Researcher: The target is a peptidylprolyl isomerase, possibly a single domain of it: KSPMIGDRVYVHYTGRLLNGKKFDSSLDRKEPFVFNVGKGQVIKAWDIGVCSMLKGEVCLMLCKPEYAYGSSGSPPKVPPNATLVFEKMVGL

The starting binder is a nanobody: DVQLQESGGGSVQAGGSLTLSCTASGLDASDYDMGWYRQAPGKERELIATIDSDGDIYYKDSVQGRFIITRDNTGDNTKSTVTLQMNRLKPEDTAVYYCNTKRRLILTETWGQGTRVTVSS

Computed backbone of the complex, before any changes:
Amino acid sequence: KSPMIGDRVYVHYTGRLLNGKKFDSSLDRKEPFVFNVGKGQVIKAWDIGVCSMLKGEVCLMLCKPEYAYGSSGSPPKVPPNATLVFEKMVGL
Amino acid sequence: DVQLQESGGGSVQAGGSLTLSCTASGLDASDYDMGWYRQAPGKERELIATIDSDGDIYYKDSVQGRFIITRDNTGDNTKSTVTLQMNRLKPEDTAVYYCNTKRRLILTETWGQGTRVTVSS
């Protein structure tokens, strides 16, 4: 029951830097994050990782910068060349 | 769809001030970061300031202390207005300034049409 390319998926997550500092969380918004899988809409790690998740599966995903925000980062919260951790990631 | 409306550009003498404004609509403002980029003739577009949905701010070193970014969302979060107050302007600040908005994790960004700022010696 993994999503197929193009499926609209709803994901809860908390994203942290390696030092533990939170940079983003769907829980702070009290709504799941929504996107279409495999369409290059999101960082590469998510297109790859979410395609392999089962519905309701809880996972931890470690993302190298080349699969995330790269050398540019995403100021102010994500510095250049940051490895990201997505914890308690669950597809709905 | 997200829509951006920019205003506030123009010409000023060195040492002067200008204020740029950008209103984003068609979004949930609690989900979107907003920022300003600029592109001088013959140069690459560069990020100069961002303000995220939590109110955290980034400034490029060359504008730190001179430019002030602020953000005001409507109470229902259906619109967000970001303002860039540009003080002590220098000829090097001459560029087309672009408002930008994006969600975290999303690679696709929305850009304004660009607003020309000219700073004369």
């Amino acid at each position: 029951k993994s999503p197929m390319i193009g499926d609209r998926v709803y994901v809860h997550y908390t994203g942290r830097l390696l030092n533990g500092k939170k940079f983003d969380s769907s829980l702070d918004r009290k709504e799941p994050f929504v996107f279409n899988v495999g369409k290059g809409q999101v960082i590469k790690a998510w297109d790859i990782g979410v395609c392999s998740m089962l519905k309701g599966e809880v996972c931890l995903m470690l993302c190298k910068p080349e699969y995330a925000y790269g050398s540019s980062g995403s100021p102010p919260k994500v510095p250049p060349n940051a490895t990201l951790v997505f914890e308690k990631m669950v597809g709905l | 769809d997200v829509q951006l409306q920019e205003s506030g550009g123009g010409s000023v003498q060195a040492g002067g001030s200008l204020t740029l404004s950008c209103t984003a609509s068609g979004l949930d403002a609690s989900d979107y970061d907003m920022g300003w980029y600029r592109q001088a003739p013959g140069k690459e577009r560069e990020l100069i300031a961002t303000i995220d949905s939590d109110g955290d701010i980034y400034y490029k070193d060359s504008v730190q202390g001179r430019f002030i970014i602020t953000r005001d969302n409507t109470g229902d979060n259906t619109k967000s207005t970001v303002t860039l107050q540009m003080n002590r302007l220098k000829p090097e600040d001459t560029a087309v300034y672009y408002c930008n908005t994006k969600r975290r994790l999303i690679l696709t960004e929305t850009w304004g049409q660009g607003t020309r700022v000219t700073v004369s010696s």

Where do they meet?

Modeller: The binder's CDR3 reaches into a pocket lined by target Tyr13, Phe33, Ile43, Trp46 and Phe86. CDR2 lies against the target loop carrying Pro75, Pro76 and Lys77, while CDR1 sits near target Arg29 and Glu31. Numbering runs sequentially along each chain, with no antibody scheme. All structures and binding effects here are computed, and would take experiments to confirm.

Researcher: In CDR3, binder Arg103 rests against target Phe33. What does Arg103 to Asn do?

Modeller: The modelled interaction gets much weaker, so the starting design remains the current lead. The mutant has no reliable bound arrangement, which leaves the cause uncertain. Asparagine may be too short to cover the ring as arginine does.

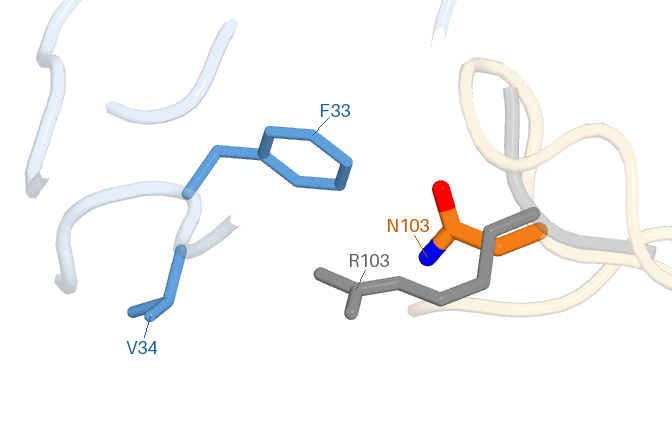
Binder Arg103 to Asn beside target Phe33 and Val34, with the old side chain gray, the new one orange and target residues blue. Each close-up shows one of several predicted models, with close polar atoms joined by dashes; the text goes by what most predictions agree on, which may be fewer bonds.

Researcher: In CDR2, binder Asp54 forms a salt bridge with target Lys77. How about Asp54 to Tyr?

Modeller: Predicted binding is about the same, and the mutation is not kept. The tyrosine lies against target Asp24, Asp28 and Lys77, and hydrogen bonds to target Asp28 and the Ser25 backbone. These contacts may simply offset the lost salt bridge.

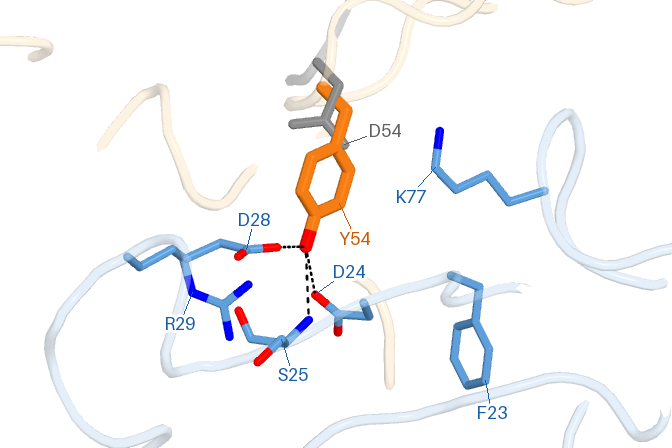
Binder Asp54 to Tyr with target Asp24, Ser25, Asp28 and Lys77.

Researcher: And Asp54 to Glu, a longer acid facing the same lysine?

Modeller: That is computed to be roughly neutral, so the current lead stands. Glutamate still pairs with target Lys77, whose flexible side chain probably accommodates either length.

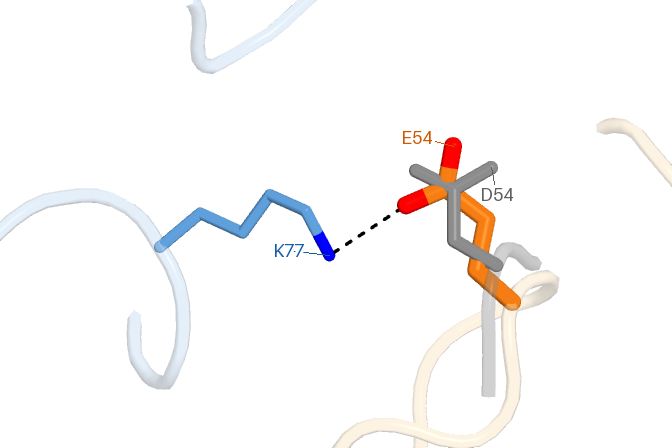
Binder Asp54 to Glu with target Lys77.

Researcher: Binder Asp31, in CDR1, makes a salt bridge with target Arg29. What happens with Asp31 to Leu?

Modeller: It gives a predicted gain, and this mutant becomes the current lead. Leucine nestles against Arg29. An exposed salt bridge often earns little because water competes for both charges, so covering the arginine's hydrocarbon stem may be worth more.

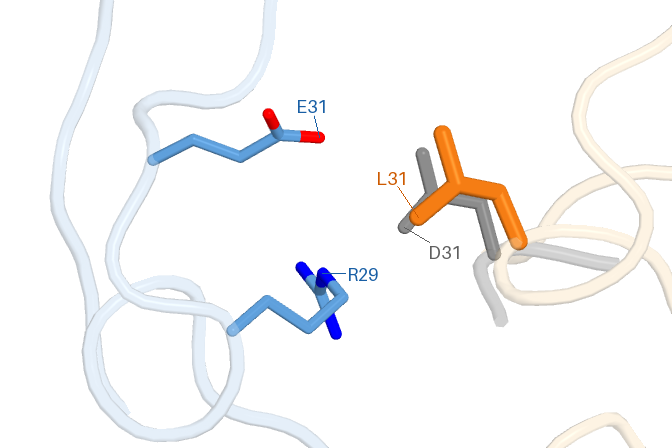
Binder Asp31 to Leu with target Arg29 and Glu31.

Researcher: Back at the binder arginine that leans on target Phe33, what about Arg103 to Pro?

Modeller: This mutant is expected to be a far weaker binder than the current lead and is dropped. It cannot be placed on the target with confidence. Proline removes the long side chain and restricts the backbone, and either change could disturb CDR3.

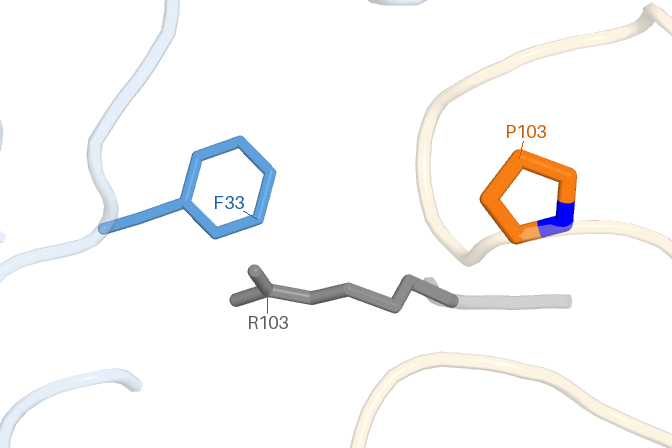
Binder Arg103 to Pro with target Phe33.

Researcher: Binder Ile106, also in CDR3, touches target Phe33 too. How does Ile106 to Arg fare?

Modeller: The modelled interaction gets stronger, so Arg106 joins Leu31 in the current lead. Arginine preserves the Phe33 contact and adds a hydrogen bond to the backbone of target Val34. Its stem appears to do isoleucine's job while its tip reaches a polar partner.

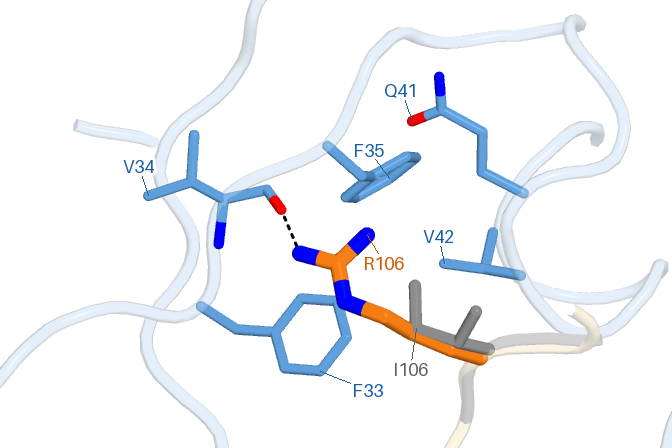
Binder Ile106 to Arg with target Phe33, Val34 and Phe35.

Researcher: In CDR2, binder Asp56 sits against target Pro76 and pairs with Lys77. What follows from Asp56 to Trp?

Modeller: A large predicted loss, so Asp56 stays. Tryptophan touches Lys77, but the salt bridge and Pro76 contact are gone, and binder Arg104 no longer lies against that lysine. A bulky ring seems a poor substitute for the charge pairing.

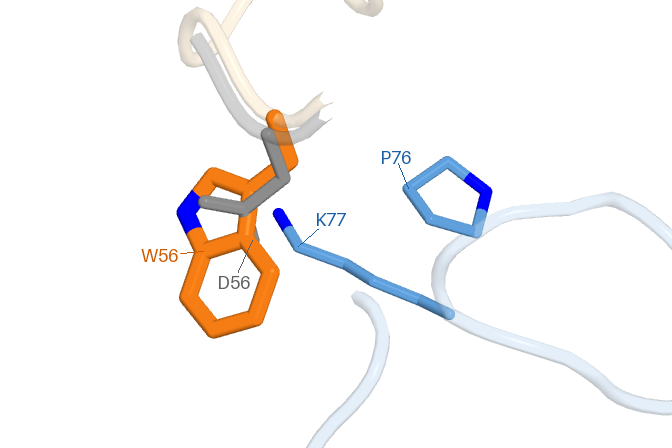
Binder Asp56 to Trp with target Pro76 and Lys77.

Researcher: Binder Arg104, in CDR3, forms a salt bridge with target Asp24 and a hydrogen bond to the Phe23 backbone. It also presses against Asp24 and the similarly charged Lys77. What about Arg104 to Gly?

Modeller: The mutation is computed to be highly unfavorable and is set aside. No dependable pose emerges. Glycine probably leaves a gap between those target residues and makes the loop more flexible.

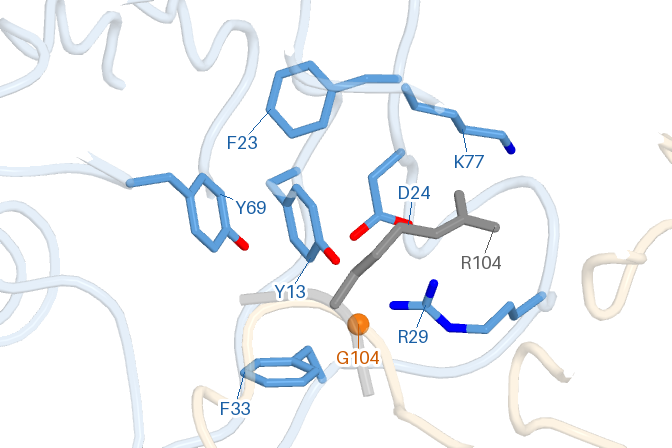
Binder Arg104 to Gly with target Phe23, Asp24 and Lys77.

Researcher: Binder Arg106 now contacts target Phe33 and bonds to the Val34 backbone. What does Arg106 to Glu do?

Modeller: It is far inferior by the score, and arginine is retained. Glutamate only grazes target Phe33, Gln41 and Val42, while binder Asp28 ends up near target Glu31, another acid. Glutamate cannot donate a hydrogen bond to a backbone carbonyl, and its charge likely sits poorly beside the aromatic ring.

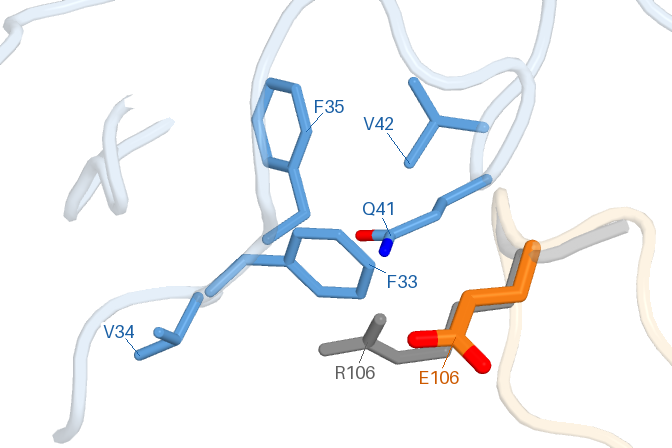
Binder Arg106 to Glu with target Phe33, Val34, Gln41 and Val42.

Researcher: Binder Leu105 occupies the pocket, touching target Tyr13, Phe33, Ile43, Trp46 and Phe86. Its backbone hydrogen bonds to target Tyr69 and the Ile43 backbone. How about Leu105 to Tyr?

Modeller: The modelled interaction is essentially unchanged, so leucine stays. Tyrosine keeps both backbone bonds, trades packing against Ile43 for target Phe23, Asp24 and Tyr69, and hydrogen bonds to Asp24. Meanwhile binder Arg104 loses its bond to Phe23 and comes near the positive target Arg29. The pocket seems to accept the ring, with the benefits cancelled next door.

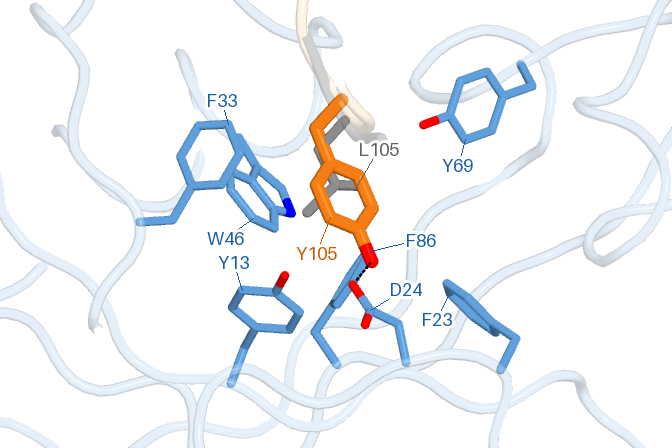
Binder Leu105 to Tyr with target Tyr13, Phe23, Asp24, Phe33, Trp46, Tyr69 and Phe86.

Researcher: In CDR2, binder Tyr58 lies over target Pro75 and Pro76. What comes of Tyr58 to Val?

Modeller: The mutant is expected to be a weaker binder and is not adopted. Valine still reaches both prolines, but binder framework residue Leu47 loses touch with Pro75, and binder Asp28 approaches the like charge of target Glu31. Aromatic rings stack well on proline, which a small branched side chain probably cannot match.

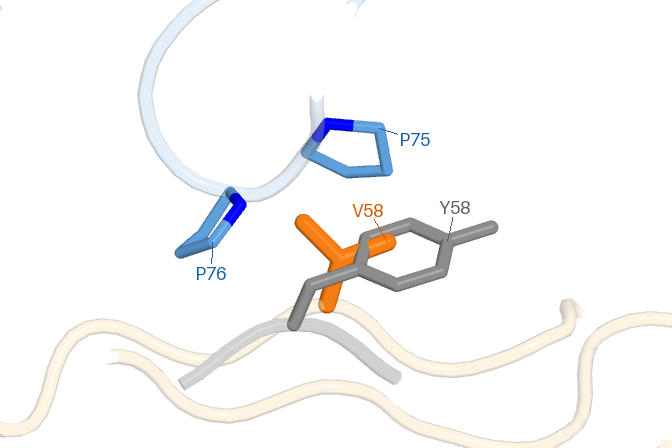
Binder Tyr58 to Val with target Pro75 and Pro76.

Researcher: In the current lead, binder Asp54 touches target Lys77 and pairs with its charge. What about Asp54 to Pro?

Modeller: The predicted loss is large, and Asp54 remains. The mutant has no trustworthy placement on the target. Since tyrosine is tolerated here, losing the charge is an unlikely explanation by itself. More plausibly, proline distorts the CDR2 turn.

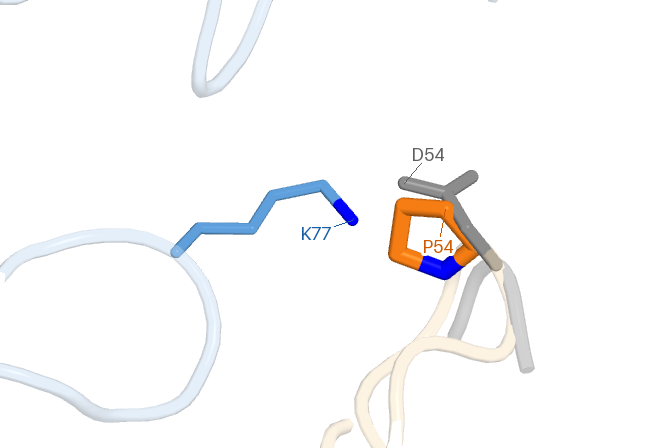
Binder Asp54 to Pro, overlaid on the earlier design's pose, with target Lys77.

Researcher: And binder Asp56 to Thr, where the aspartate meets target Pro76 and bridges to Lys77?

Modeller: The modelled interaction gets far weaker, leaving the current lead in place. There is no clear binding mode to inspect. Threonine is close to aspartate in size, so the missing negative charge is the likelier problem.

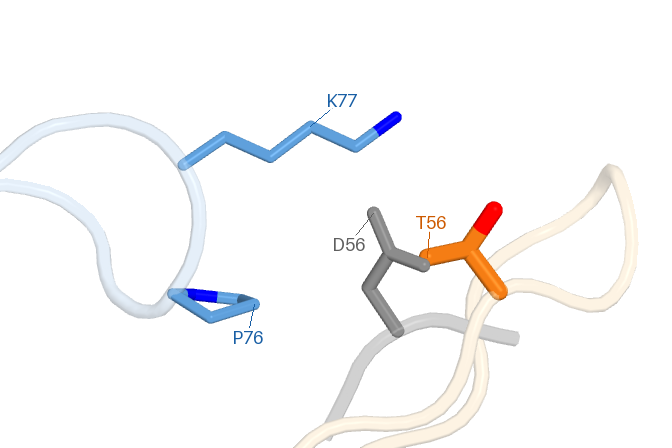
Binder Asp56 to Thr with target Pro76 and Lys77.

Researcher: How does binder Arg106 to Thr compare, given the arginine's contacts with target Phe33 and the Val34 backbone?

Modeller: It is computed to be unfavorable, so Arg106 stays. Threonine maintains contact with Phe33 but lacks the bond to Val34. Isoleucine lacks it too, which suggests that reaching this backbone is arginine's advantage.

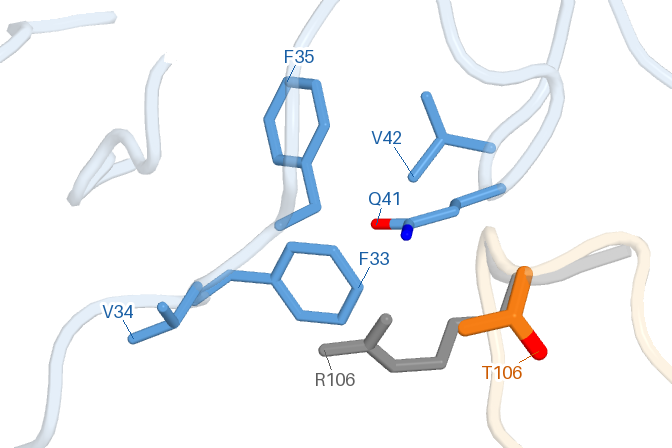
Binder Arg106 to Thr with target Phe33, Val34 and Phe35.

Researcher: What about binder Asp56 to Ile, again replacing the acid beside target Pro76 and Lys77?

Modeller: By the score it is greatly inferior, and it is discarded. Isoleucine touches Pro76 alone, and binder Arg104 loses its packing against Lys77. Three differently shaped neutral replacements all fare badly, pointing to the salt bridge as the feature that matters.

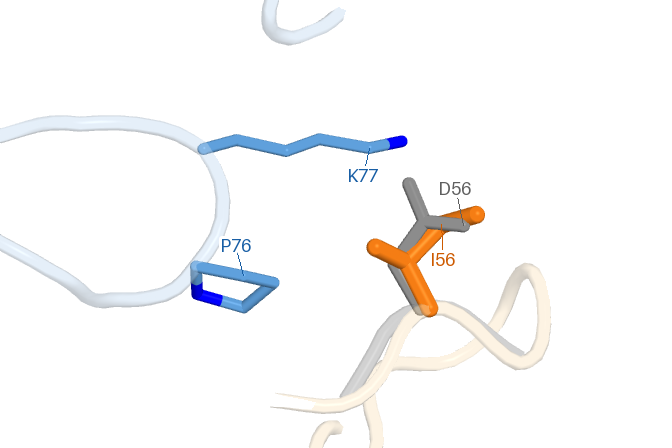
Binder Asp56 to Ile with target Pro76 and Lys77.

Researcher: Binder Arg103 rests on target Phe33, and in the current lead it is also near the positive target Arg29. What does Arg103 to Ile give?

Modeller: A predicted loss, so the arginine is kept. Isoleucine makes no lasting contact with the target. As with asparagine and proline, a shorter side chain may fail to reach Phe33, and that apparently outweighs any relief from charge repulsion.

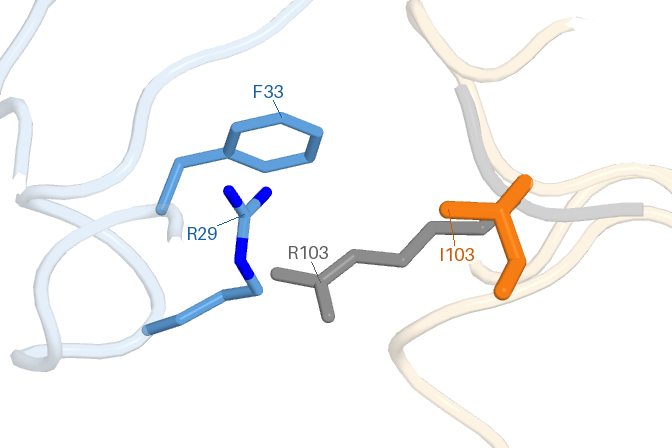
Binder Arg103 to Ile with target Arg29 and Phe33.

Researcher: Binder Leu105 sits among the pocket's aromatic rings and target Ile43. What happens with Leu105 to Val?

Modeller: The modelled interaction gets weaker, and leucine remains. Valine holds both backbone bonds and touches target Tyr13, Phe33, Val42 and Trp46, but no longer packs against Ile43 or Phe86. Binder Arg104 also loses its salt bridge to target Asp24 and its packing against Lys77. Valine is probably too short to fill the pocket.

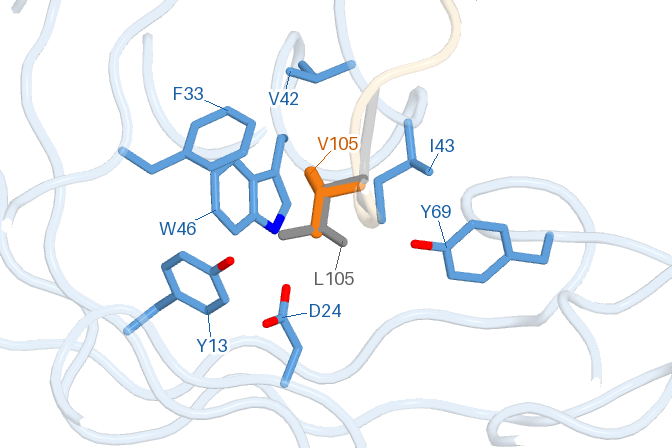
Binder Leu105 to Val with target Tyr13, Phe33, Val42, Ile43 and Trp46.

Researcher: Binder Arg104 pairs with target Asp24, bonds to the Phe23 backbone and lies against Lys77. How about Arg104 to Leu?

Modeller: This mutant is expected to be a stronger binder and becomes the current lead. Leucine gives up the salt bridge and hydrogen bond but still fits against Asp24 and Lys77, and binder Leu107 gains a contact with target Gly40. Taken with the glycine result, this suggests the position needs bulk, which leucine supplies without putting a positive charge beside Lys77.

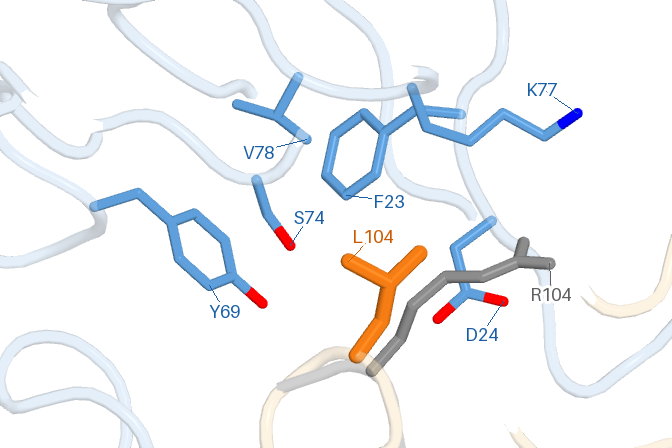
Binder Arg104 to Leu with target Phe23, Asp24, Tyr69 and Lys77.

Researcher: Which design comes out best overall?

Modeller: The one combining Asp31 to Leu, Ile106 to Arg and Arg104 to Leu. It is predicted to be a much stronger binder than the starting design, although confidence in its interface is only moderate.

Its sequence is: DVQLQESGGGSVQAGGSLTLSCTASGLDASLYDMGWYRQAPGKERELIATIDSDGDIYYKDSVQGRFIITRDNTGDNTKSTVTLQMNRLKPEDTAVYYCNTKRLLRLTETWGQGTRVTVSS

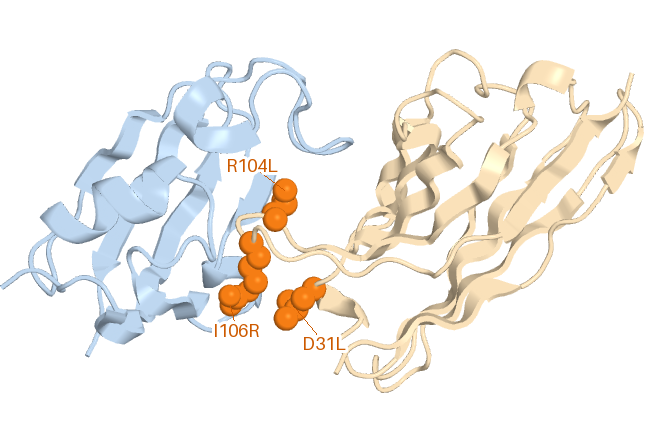
The whole final complex, with the target pale blue, the binder pale orange and the changed binder side chains Leu31, Leu104 and Arg106 as orange spheres.

Researcher: What does this target want from a binder?

Modeller: The predictions favor a CDR3 that fills the aromatic pocket from position 105, with leucine or tyrosine, and makes backbone hydrogen bonds to target Ile43 and, through binder Leu107, to target Gln41. Around that anchor they favor nonpolar bulk at binder position 104, a long arginine at 103 against target Phe33, and another at 106 that reaches the target's Val34 backbone.

In CDR2, they favor Asp56 paired with target Lys77 and an aromatic ring at 58 over the target's prolines, while 54 accepts either acid or tyrosine. Binder Asp52 also pairs with Lys77, though no mutant tests it or Leu107. In CDR1, leucine at 31 is preferred over aspartate against target Arg29.

The predictions argue against proline at 54 or 103, glycine at 104, neutral replacements at 56, an acid at 106, and shorter side chains at 58, 103, 105 or 106. Each salt bridge needs judging separately: those from 31 and 104 give way to leucine with a predicted gain, whereas every replacement tried at 56 brings a large predicted loss.